Engineer: The target is FabZ, the 3-hydroxyacyl-[acyl-carrier-protein] dehydratase from Legionella pneumophila, an enzyme of bacterial fatty acid synthesis. The chain we work against, possibly one domain of the protein, reads: MNESIDINQIFTLLPHRYPFILVDRVIDYKVMEYLIAIKNVTINENFFTGHFPGNPIMPGVLMLEALAQACAILASLSRQPKEGHEFLHYFAGIDNARFKQVVTPGDQLRLEVRLAGQKRDFWRMHGEAYIGDKLACSADLLSAAKEIKK
Engineer: The binder is an 80-residue minibinder, and its starting sequence, our first template, is: GKKEVDIVINMRLKPPEDEDDDFVTFPGIAYLTIKIDGEERELIVKSPIIVPKKDLKFPSYPLFKFMLVVEAAVEEFLNN

A model of the two together, with the target as the first chain:
């Protein structure tokens, strides 16, 4: 059974808003395991203004950012702080980032992320961004989170 | 013919070394392996990443700023 999360629910899971948010919908997930999300890439994306005039191409760094946001959603769904506490969270690294396909207006990115490992305050997640059957970007993302009071 | 370029990027932000009332600085280091028509080369990018404290609520923002530095370094390398 697929579980989906719309944009209004995503707003409760991420602080990102226009024009920084790069996840439109979660189409499937399983806490502590994986999450699949989508980003529709349109001609109206803010980042096409300068990249490149007359030749809109999604920057590779934003494909990585989209994967990071998908990872943050999975982390938020998978870990709840104790009452009176919160998580101080950040992404500390990226391993093996690769870019295989150019992404342009009209493409839908499918963002597939999964928990690959956990050690103390660090989570390693693996992310892949697809257009249909073609891999556009892959990376391992290292995040850190500390549970603190208040 | 056509040049084949394959790039593998490994990036880290180390714990903050410096901060004041408004900013935090993360030491960034990235290791890049760039293959051009099968020939492998390595590039190391180091940069302090200065982030306003108000933006730390975005967990990926410090790393995103470093990704921008790395992207610029790759573009410069490929154009030379």
């Amino acid at each position: 059974m697929n579980e989906s999360i719309d944009i209004n629910q995503i707003f409760t899971l991420l602080p990102h808003r226009y024009p920084f948010i790069l996840v439109d919908r979660v189409i499937d997930y399983k806490v502590m395991e994986y999450l699949i999300a989508i980003k529709n890439v349109t001609i109206n994306e803010n980042f096409f203004t300068g990249h490149f005039p007359g030749n809109p191409i999604m920057p590779g760094v934003l494909m990585l950012e989209a994967l990071a946001q998908a990872c943050a959603i999975l982390a938020s769904l998978s870990r709840q702080p104790k009452e009176g506490h919160e998580f101080l969270h950040y992404f500390a690294g990226i391993d093996n980032a690769r870019f295989k396909q150019v992404v342009t207006p009209g493409d839908q990115l499918r963002l597939e992320v999964r928990l690959a490992g956990q050690k103390r305050d660090f989570w390693r997640m693996h992310g892949e961004a697809y257009i249909g059957d073609k891999l556009a970007c892959s990376a391992d993302l290292l995040s850190a989170a500390k549970e603190i009071k208040k | 013919g056509k040049k084949e370029v394959d790039i593998v990027i490994n990036m880290r932000l180390k714990p903050p070394e410096d901060e004041d009332d408004d900013f935090v600085t993360f030491p960034g280091i990235a290791y890049l392996t760039i293959k051009i028509d099968g020939e492998e080369r390595e590039l190391i990018v180091k940069s302090p990443i200065i982030v306003p404290k108000k933006d730390l609520k975005f967990p990926s923002y410090p790393l995103f700023k470093f990704m921008l530095v790395v992207e610029a370094a790759v573009e410069e390398f490929l154009n030379n």
Engineer: How does it sit on the target?

Analyst: In two parts. Strand 1 of the binder lies along a target strand: binder I9, M11 and L13 make backbone H-bonds with target N96, A97, I94 and A92. Around them, binder V8 packs on target N96 and R98, while binder D6 and R12 form salt bridges, D6 with target R98 and K100, R12 with target D95. The second part is a loop and the start of helix 1. There, binder F58 and P59 cover target P15, H16, H89 and F91, and binder S60, L63, F64 and M67 reach target helix residues such as V61 and E65 and the strand residues F91 and I94.

Engineer: How firm is all this?

Analyst: Nothing here was measured at the bench: the structures, and every verdict on binding, come from computation. Whether any of these proteins really binds is unknown.

Engineer: Start with P59->G. P59 sits in the loop before helix 1, packs on target H89 and F91, and makes a backbone H-bond with F91. For my report I need a short answer: what is the expected effect on binding?

Analyst: Expected to diminish binding, so the template stays as it was. G59 keeps the backbone H-bond with target F91 but loses the packing on H89 and F91. Glycine has no side chain to cover them, which probably explains the loss.

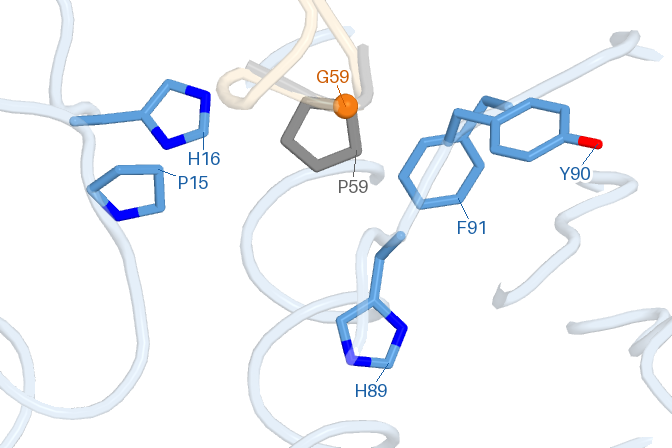
P59->G in close-up, with the old side chain in grey, the new residue in orange and target residues P15, H16, H89, Y90 and F91 in blue. Throughout, dashed lines are the polar contacts of just the one model drawn; a bond that most other predictions lack is treated as absent in the text.

Engineer: Next door, F58->Y. F58 packs on target P15 and H16. Predict the consequence for target engagement.

Analyst: Probably no change in engagement, and the template keeps F58. Y58 packs on the same two target residues. Tyrosine is still a large aromatic, so the added hydroxyl seems to bring neither gain nor harm.

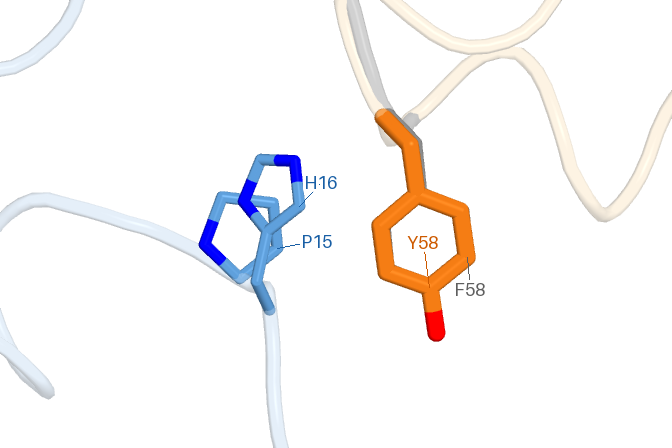
F58->Y in close-up, with target residues P15 and H16.

Engineer: Now strand 1, M11->T. M11 makes a backbone H-bond with target I94 and packs on it with its side chain. Comment on whether the mutation favours or disfavours binding.

Analyst: It is predicted to disfavour binding, and M11 stays. T11 keeps the backbone H-bond, and its side chain adds an H-bond to the backbone of target I94. The packing on I94 goes, however, and binder M67 also loses its contacts with target L64 and I94. A likely reading is that one polar contact doesn't repay the lost nonpolar ones.

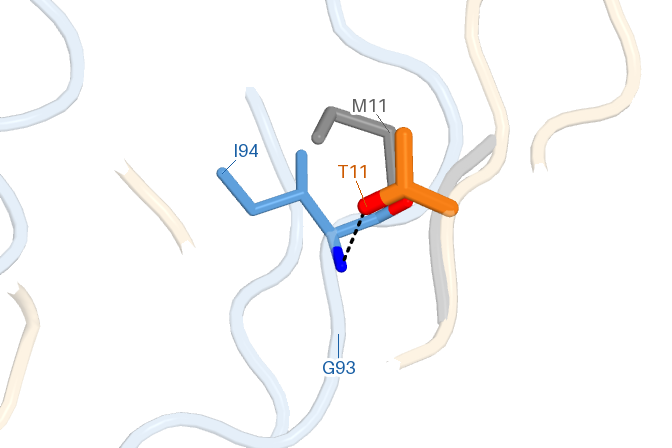
M11->T in close-up, with target residues G93 and I94.

Engineer: Same position, same template, but M11->A. The methionine's packing on target I94 is again at stake. Does binding survive intact?

Analyst: Yes, and it is predicted to improve. A11 is carried forward into the template. It keeps only the backbone H-bond with target I94. Binder F26 now packs on target Y90, while binder M67 loses target L64. The contact list alone wouldn't foretell a gain; perhaps a small nonpolar residue simply fits this spot better.

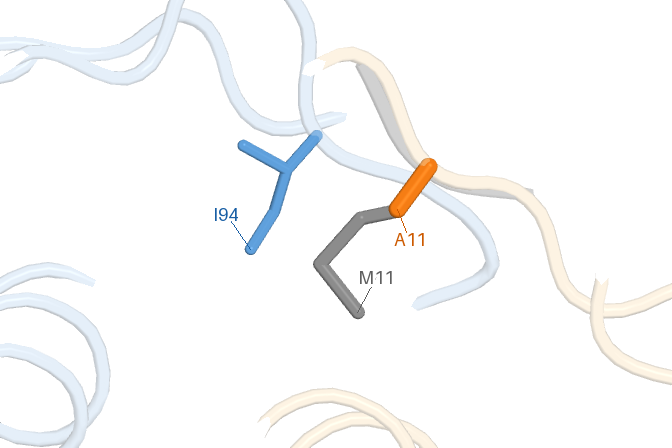
M11->A in close-up, with target residue I94.

Engineer: With A11 in place, back to the loop: P59->V. In this template P59 packs on target H16, H89 and F91 and keeps its backbone H-bond with F91. What is the expected effect on binding?

Analyst: Expected to have no effect, so P59 remains. V59 gives up target H16 but still packs on H89 and F91 and holds the backbone H-bond. Set beside the glycine result, this suggests that the position needs some nonpolar bulk and not proline in particular.

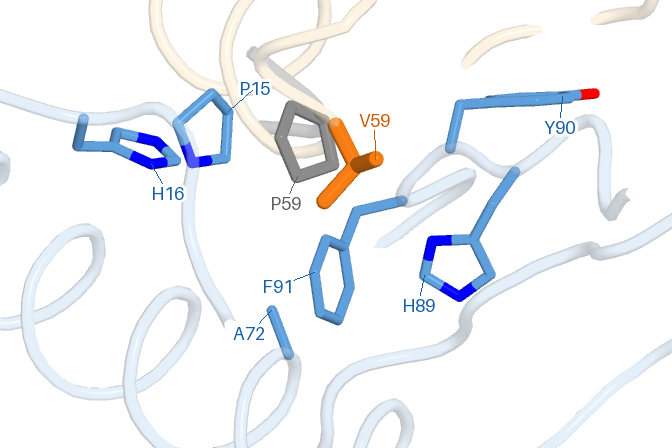
P59->V in close-up, with target residues P15, H16, A72, H89, Y90 and F91.

Engineer: Slightly earlier in that loop, L56->W. L56 only grazes target L88. Predict the consequence for target engagement.

Analyst: Probably weaker engagement, and L56 stays. That happens even though contacts are gained: W56 packs on target L88, and binder K57 now packs on target P15. The contacts don't explain the drop.

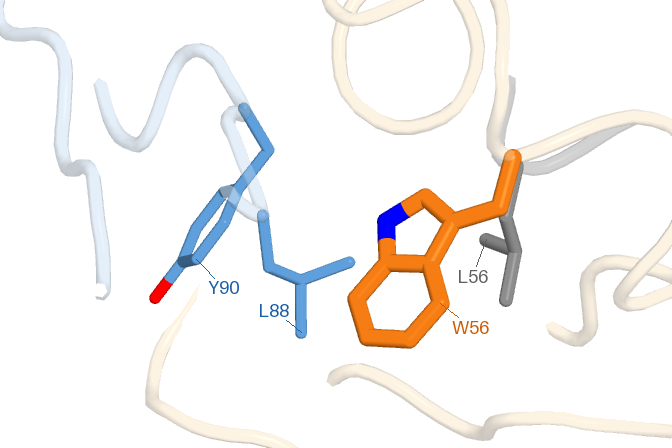
L56->W in close-up, with target residues L88 and Y90.

Engineer: Position 11 again, now A11->Q. A11 offers target I94 just its backbone H-bond. Does this mutation favour or disfavour binding?

Analyst: It is predicted to disfavour binding, and by a large margin; A11 stays. The backbone H-bond to target I94 is still there, and binder M67 even regains target L64. The side chain itself finds no steady partner. Glutamine is both larger and more polar than alanine, and either trait could be the problem.

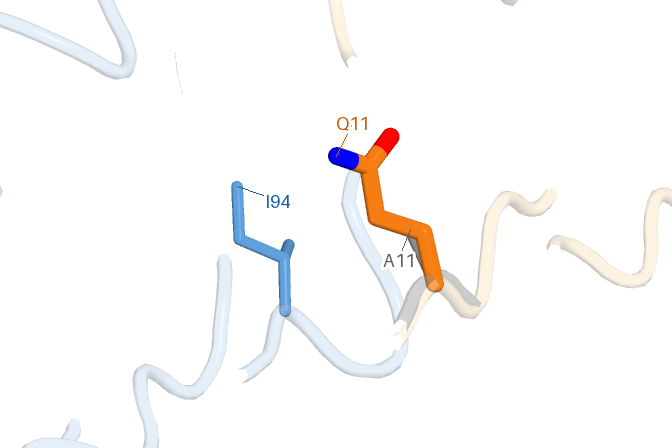
A11->Q in close-up, with target residue I94.

Engineer: F58->Y was tried before A11 came in. Repeat it on the present template, where F58 still packs on target P15 and H16. Does binding survive intact?

Analyst: Yes, intact as far as the prediction goes, and F58 is kept. Y58 again packs on target P15 and H16. Binder F26 loses its contact with target Y90, with no visible penalty. As before, one large aromatic appears to stand in for the other.

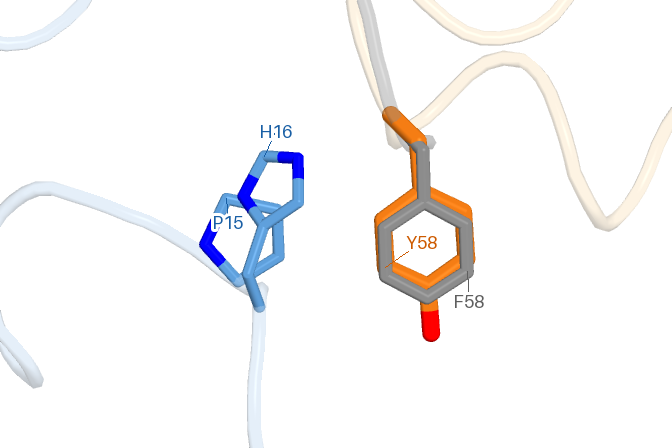
F58->Y on the template carrying A11, with target residues P15 and H16.

Engineer: One more at position 11: A11->I, which is larger than alanine but, unlike glutamine, nonpolar. The contact at stake is the backbone H-bond with target I94. What is the expected effect on binding?

Analyst: Expected to diminish binding, again by a large margin, so A11 holds its place. I11 keeps the backbone H-bond. Binder M67 gains target L64 but loses target I94. Since a nonpolar side chain fares as badly as glutamine, size looks like a problem in its own right here.

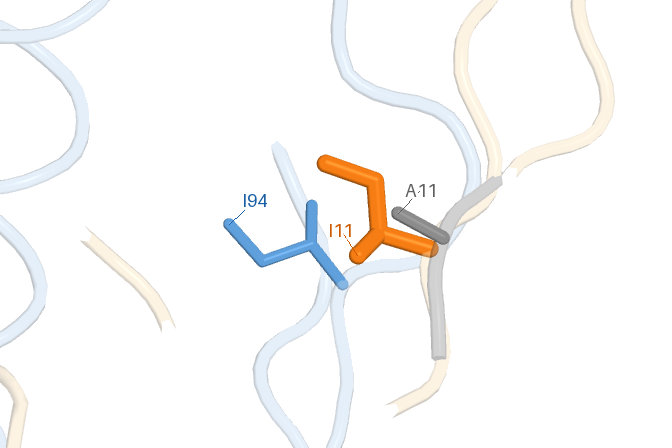
A11->I in close-up, with target residue I94.

Engineer: On to helix 1, with L63->M. L63 packs on target F91, G93 and I94. Predict the consequence for target engagement.

Analyst: Probably no change in engagement, and L63 stays. M63 keeps all three contacts and adds target A92. Elsewhere, binder F64 gains target F20 and binder P59 loses target H16. Leucine and methionine are both sizeable and nonpolar, so this patch probably accepts either.

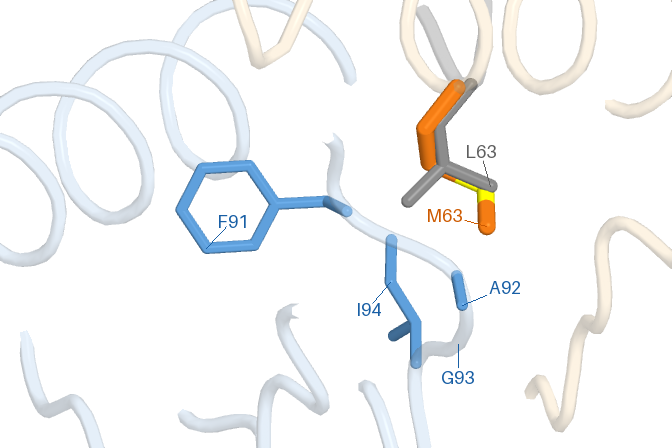
L63->M in close-up, with target residues F91, A92, G93 and I94.

Engineer: F26->M, then. F26 is on strand 3 of the binder and packs on target Y90, a contact that appeared along with A11. Does the mutation favour or disfavour binding?

Analyst: It is predicted to do neither, and F26 remains. M26 has no steady contact with the target at all. The contact between binder F26 and target Y90 therefore seems to contribute little.

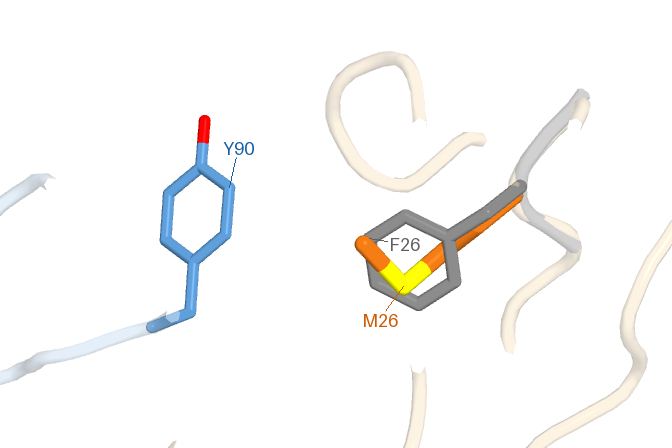
F26->M in close-up, with target residue Y90.

Engineer: Back on strand 1, L13->K puts a charge where there was a nonpolar side chain. L13 packs on target Y90 and makes a backbone H-bond with target A92. Does binding survive intact?

Analyst: Yes, it is predicted to stay intact, and L13 is kept. K13 retains the backbone H-bond and packs on target A92 instead of Y90. Binder F26 also lets go of Y90. Lysine has a long carbon chain below its charge, which may be why it can still pack here.

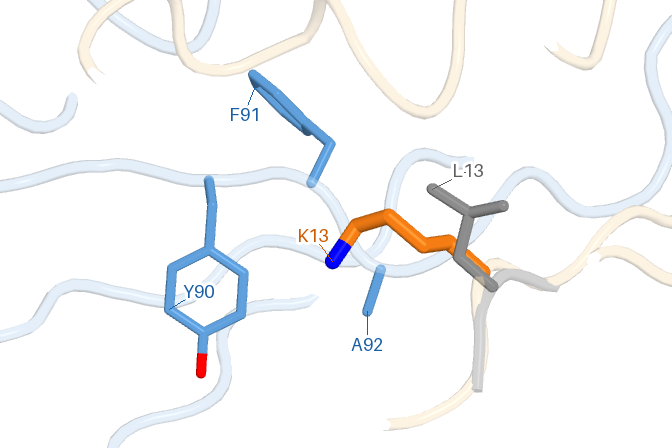
L13->K in close-up, with target residues Y90, F91 and A92.

Engineer: M67->V, in helix 1. M67 packs on target V61 and I94. What is the expected effect on binding?

Analyst: Expected to diminish binding, and heavily; M67 stays. V67 still packs on target V61 but no longer on I94. Binder L68 picks up V61, and binder P59 loses target H16. Valine is shorter than methionine, so it probably can't span both target residues.

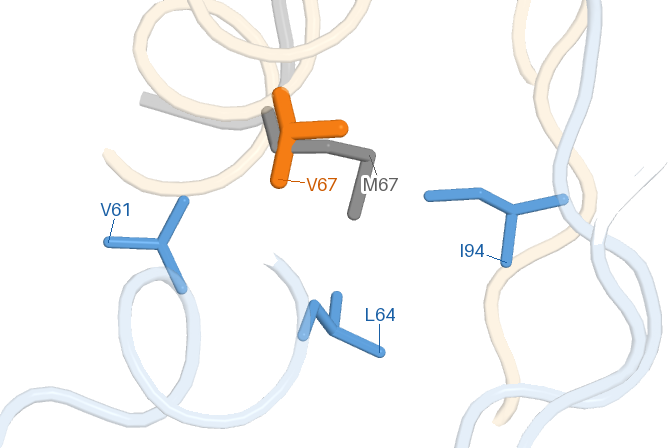
M67->V in close-up, with target residues V61, L64 and I94.

Engineer: V8->A, on strand 1. V8 packs on target N96 and R98. Predict the consequence for target engagement.

Analyst: Probably much weaker engagement, so V8 is retained. A8 still packs on target R98 but loses N96. Binder F26 also drops target Y90, though F26->M suggests that this matters little. The likelier cause is the smaller side chain at position 8, which covers less of the target.

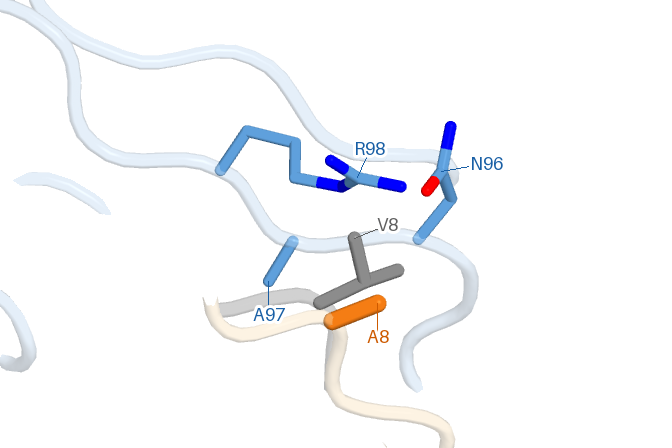
V8->A in close-up, with target residues N96, A97 and R98.

Engineer: Now S60->T, at the start of helix 1. S60 makes an H-bond to target E65 and packs on target F91. Does this favour or disfavour binding?

Analyst: It is predicted to favour binding, and T60 joins A11 in the template. T60 keeps the H-bond to target E65 and adds one to target H16. It also packs on E65, A68, Q69 and F91. Threonine has serine's hydroxyl plus a methyl group, so it can plausibly keep the polar contact while covering more surface.

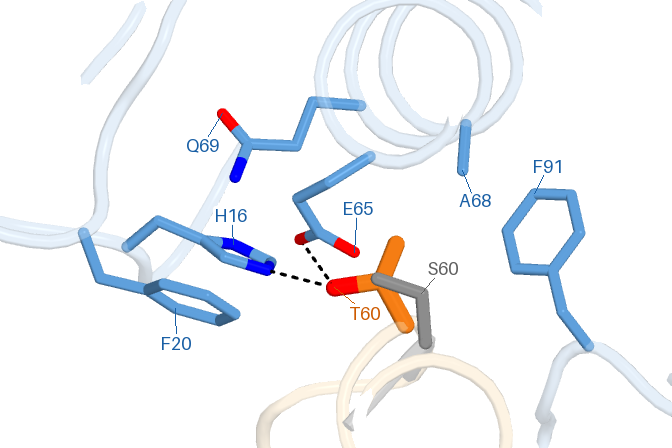
S60->T in close-up, with target residues H16, F20, E65, A68, Q69 and F91.

Engineer: Further along that helix, L68->Q. L68 only brushes target V61. Does binding survive intact?

Analyst: Yes, intact by prediction, and the template keeps L68. Q68 touches target V61 just as lightly. With so little contact before or after, the change from nonpolar to polar probably has little to act on.

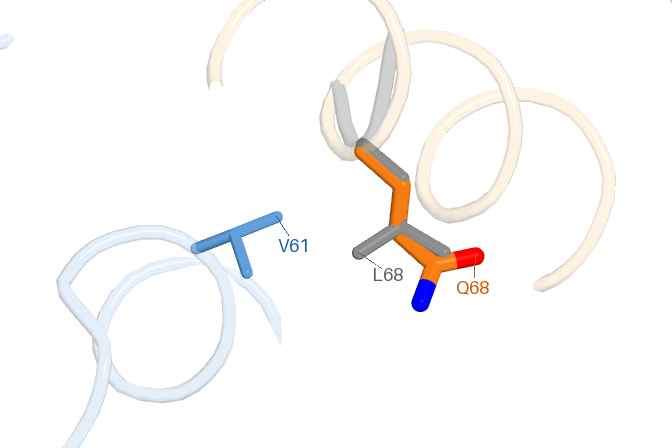
L68->Q in close-up, with target residue V61.

Engineer: R12->Y, on strand 1. R12 forms a salt bridge with target D95 and packs on target L142, but it also sits near target R124, which has the same charge. What is the expected effect on binding?

Analyst: Expected to have no effect, so R12 remains. Y12 replaces the salt bridge with an H-bond to target D95, packs on D95, and keeps its hold on L142. Losing the attraction to D95 may be offset by no longer facing R124 with a like charge.

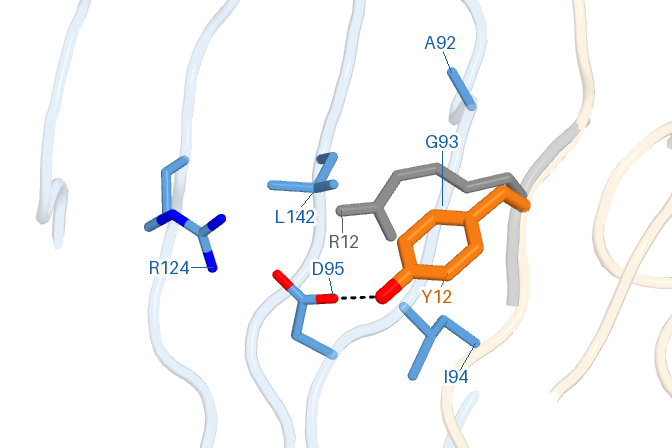
R12->Y in close-up, with target residues A92, G93, I94, D95, R124 and L142.

Engineer: F58->Y once more, this time with both A11 and T60 present. F58 still packs on target P15 and H16. Predict the consequence for target engagement.

Analyst: Probably no change in engagement, and F58 stays. Y58 packs on the same pair. Three different templates now give the same answer, so the tolerance for either aromatic looks consistent within the predictions.

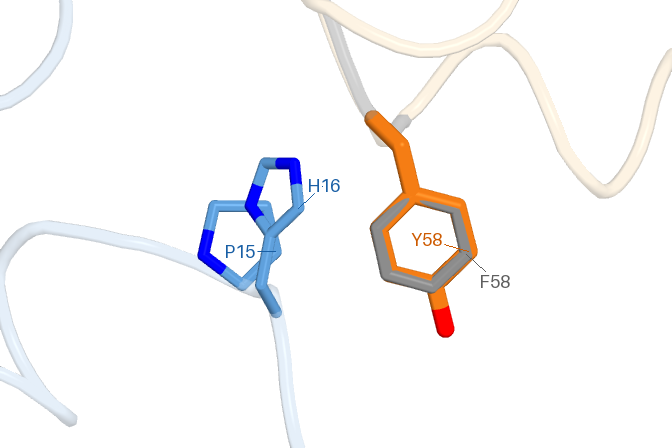
F58->Y on the template carrying A11 and T60, with target residues P15 and H16.

Engineer: A72->Q, in helix 1. A72 has no steady contact with the target. Does the mutation favour or disfavour binding?

Analyst: It is predicted to do neither, and A72 stays. Q72 makes no steady contact either, so the side chain probably sits too far from the target to matter.

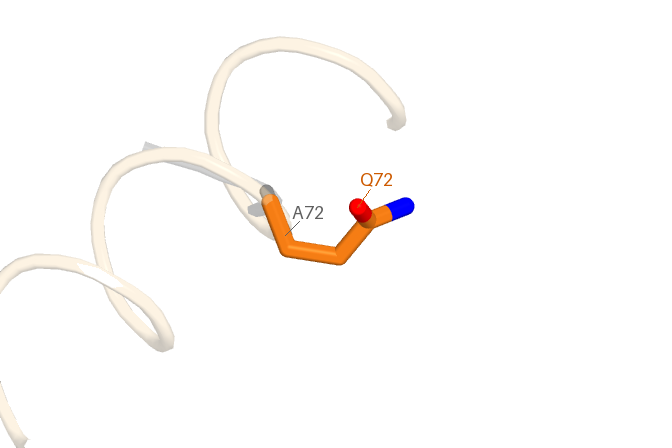
A72->Q in close-up, where no target residue is close enough to be drawn.

Engineer: Which design comes out on top, and how does it compare with the start?

Analyst: The template carrying M11->A and S60->T. It is predicted to bind far better than the starting design, and each of its two mutations was predicted to help when it was added alone. Its full sequence is: GKKEVDIVINARLKPPEDEDDDFVTFPGIAYLTIKIDGEERELIVKSPIIVPKKDLKFPTYPLFKFMLVVEAAVEEFLNN

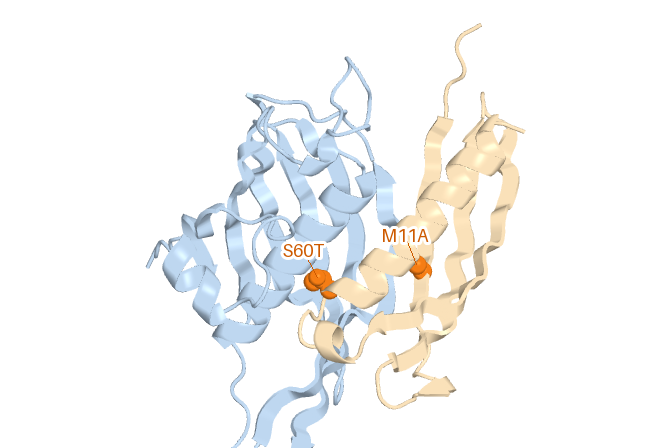
The whole final complex, with the target in pale blue, the binder in pale orange and the side chains that differ from the start as orange spheres.

Engineer: What does this target want from a binder, then?

Analyst: The predictions favour a strand laid along target residues A92 to A97, held by backbone H-bonds. Within it, position 11 calls for alanine: methionine and threonine are predicted to be worse, glutamine and isoleucine far worse. Position 8 needs valine's bulk over target N96 and R98. Positions 12 and 13 are more forgiving. Tyrosine can replace arginine facing target D95, and lysine can replace leucine beside target A92.

Engineer: And the loop and helix?

Analyst: Position 58 wants a large aromatic on target P15 and H16, either F or Y. Position 59 wants nonpolar bulk over H89 and F91, where P and V do equally well. Position 60 favours threonine, which pairs a hydroxyl for target H16 and E65 with a methyl for packing. Position 63 takes leucine or methionine against F91, G93 and I94. Position 67 needs methionine's reach to both V61 and I94.

Engineer: What should I avoid?

Analyst: By these predictions, anything larger than alanine at 11, glycine at 59, and trimming the side chain at 8 or 67. Tryptophan at 56 is also disfavoured, for reasons the contacts don't show. Nor should contacts simply be counted: that tryptophan gained some and still did worse, while A11 gave up the packing on I94 and did better. Positions 26, 68 and 72 look free to vary, at least for the single swaps tried. Binder I9, N10, F64 and E71 also touch the target, but they were never varied, so their importance remains open.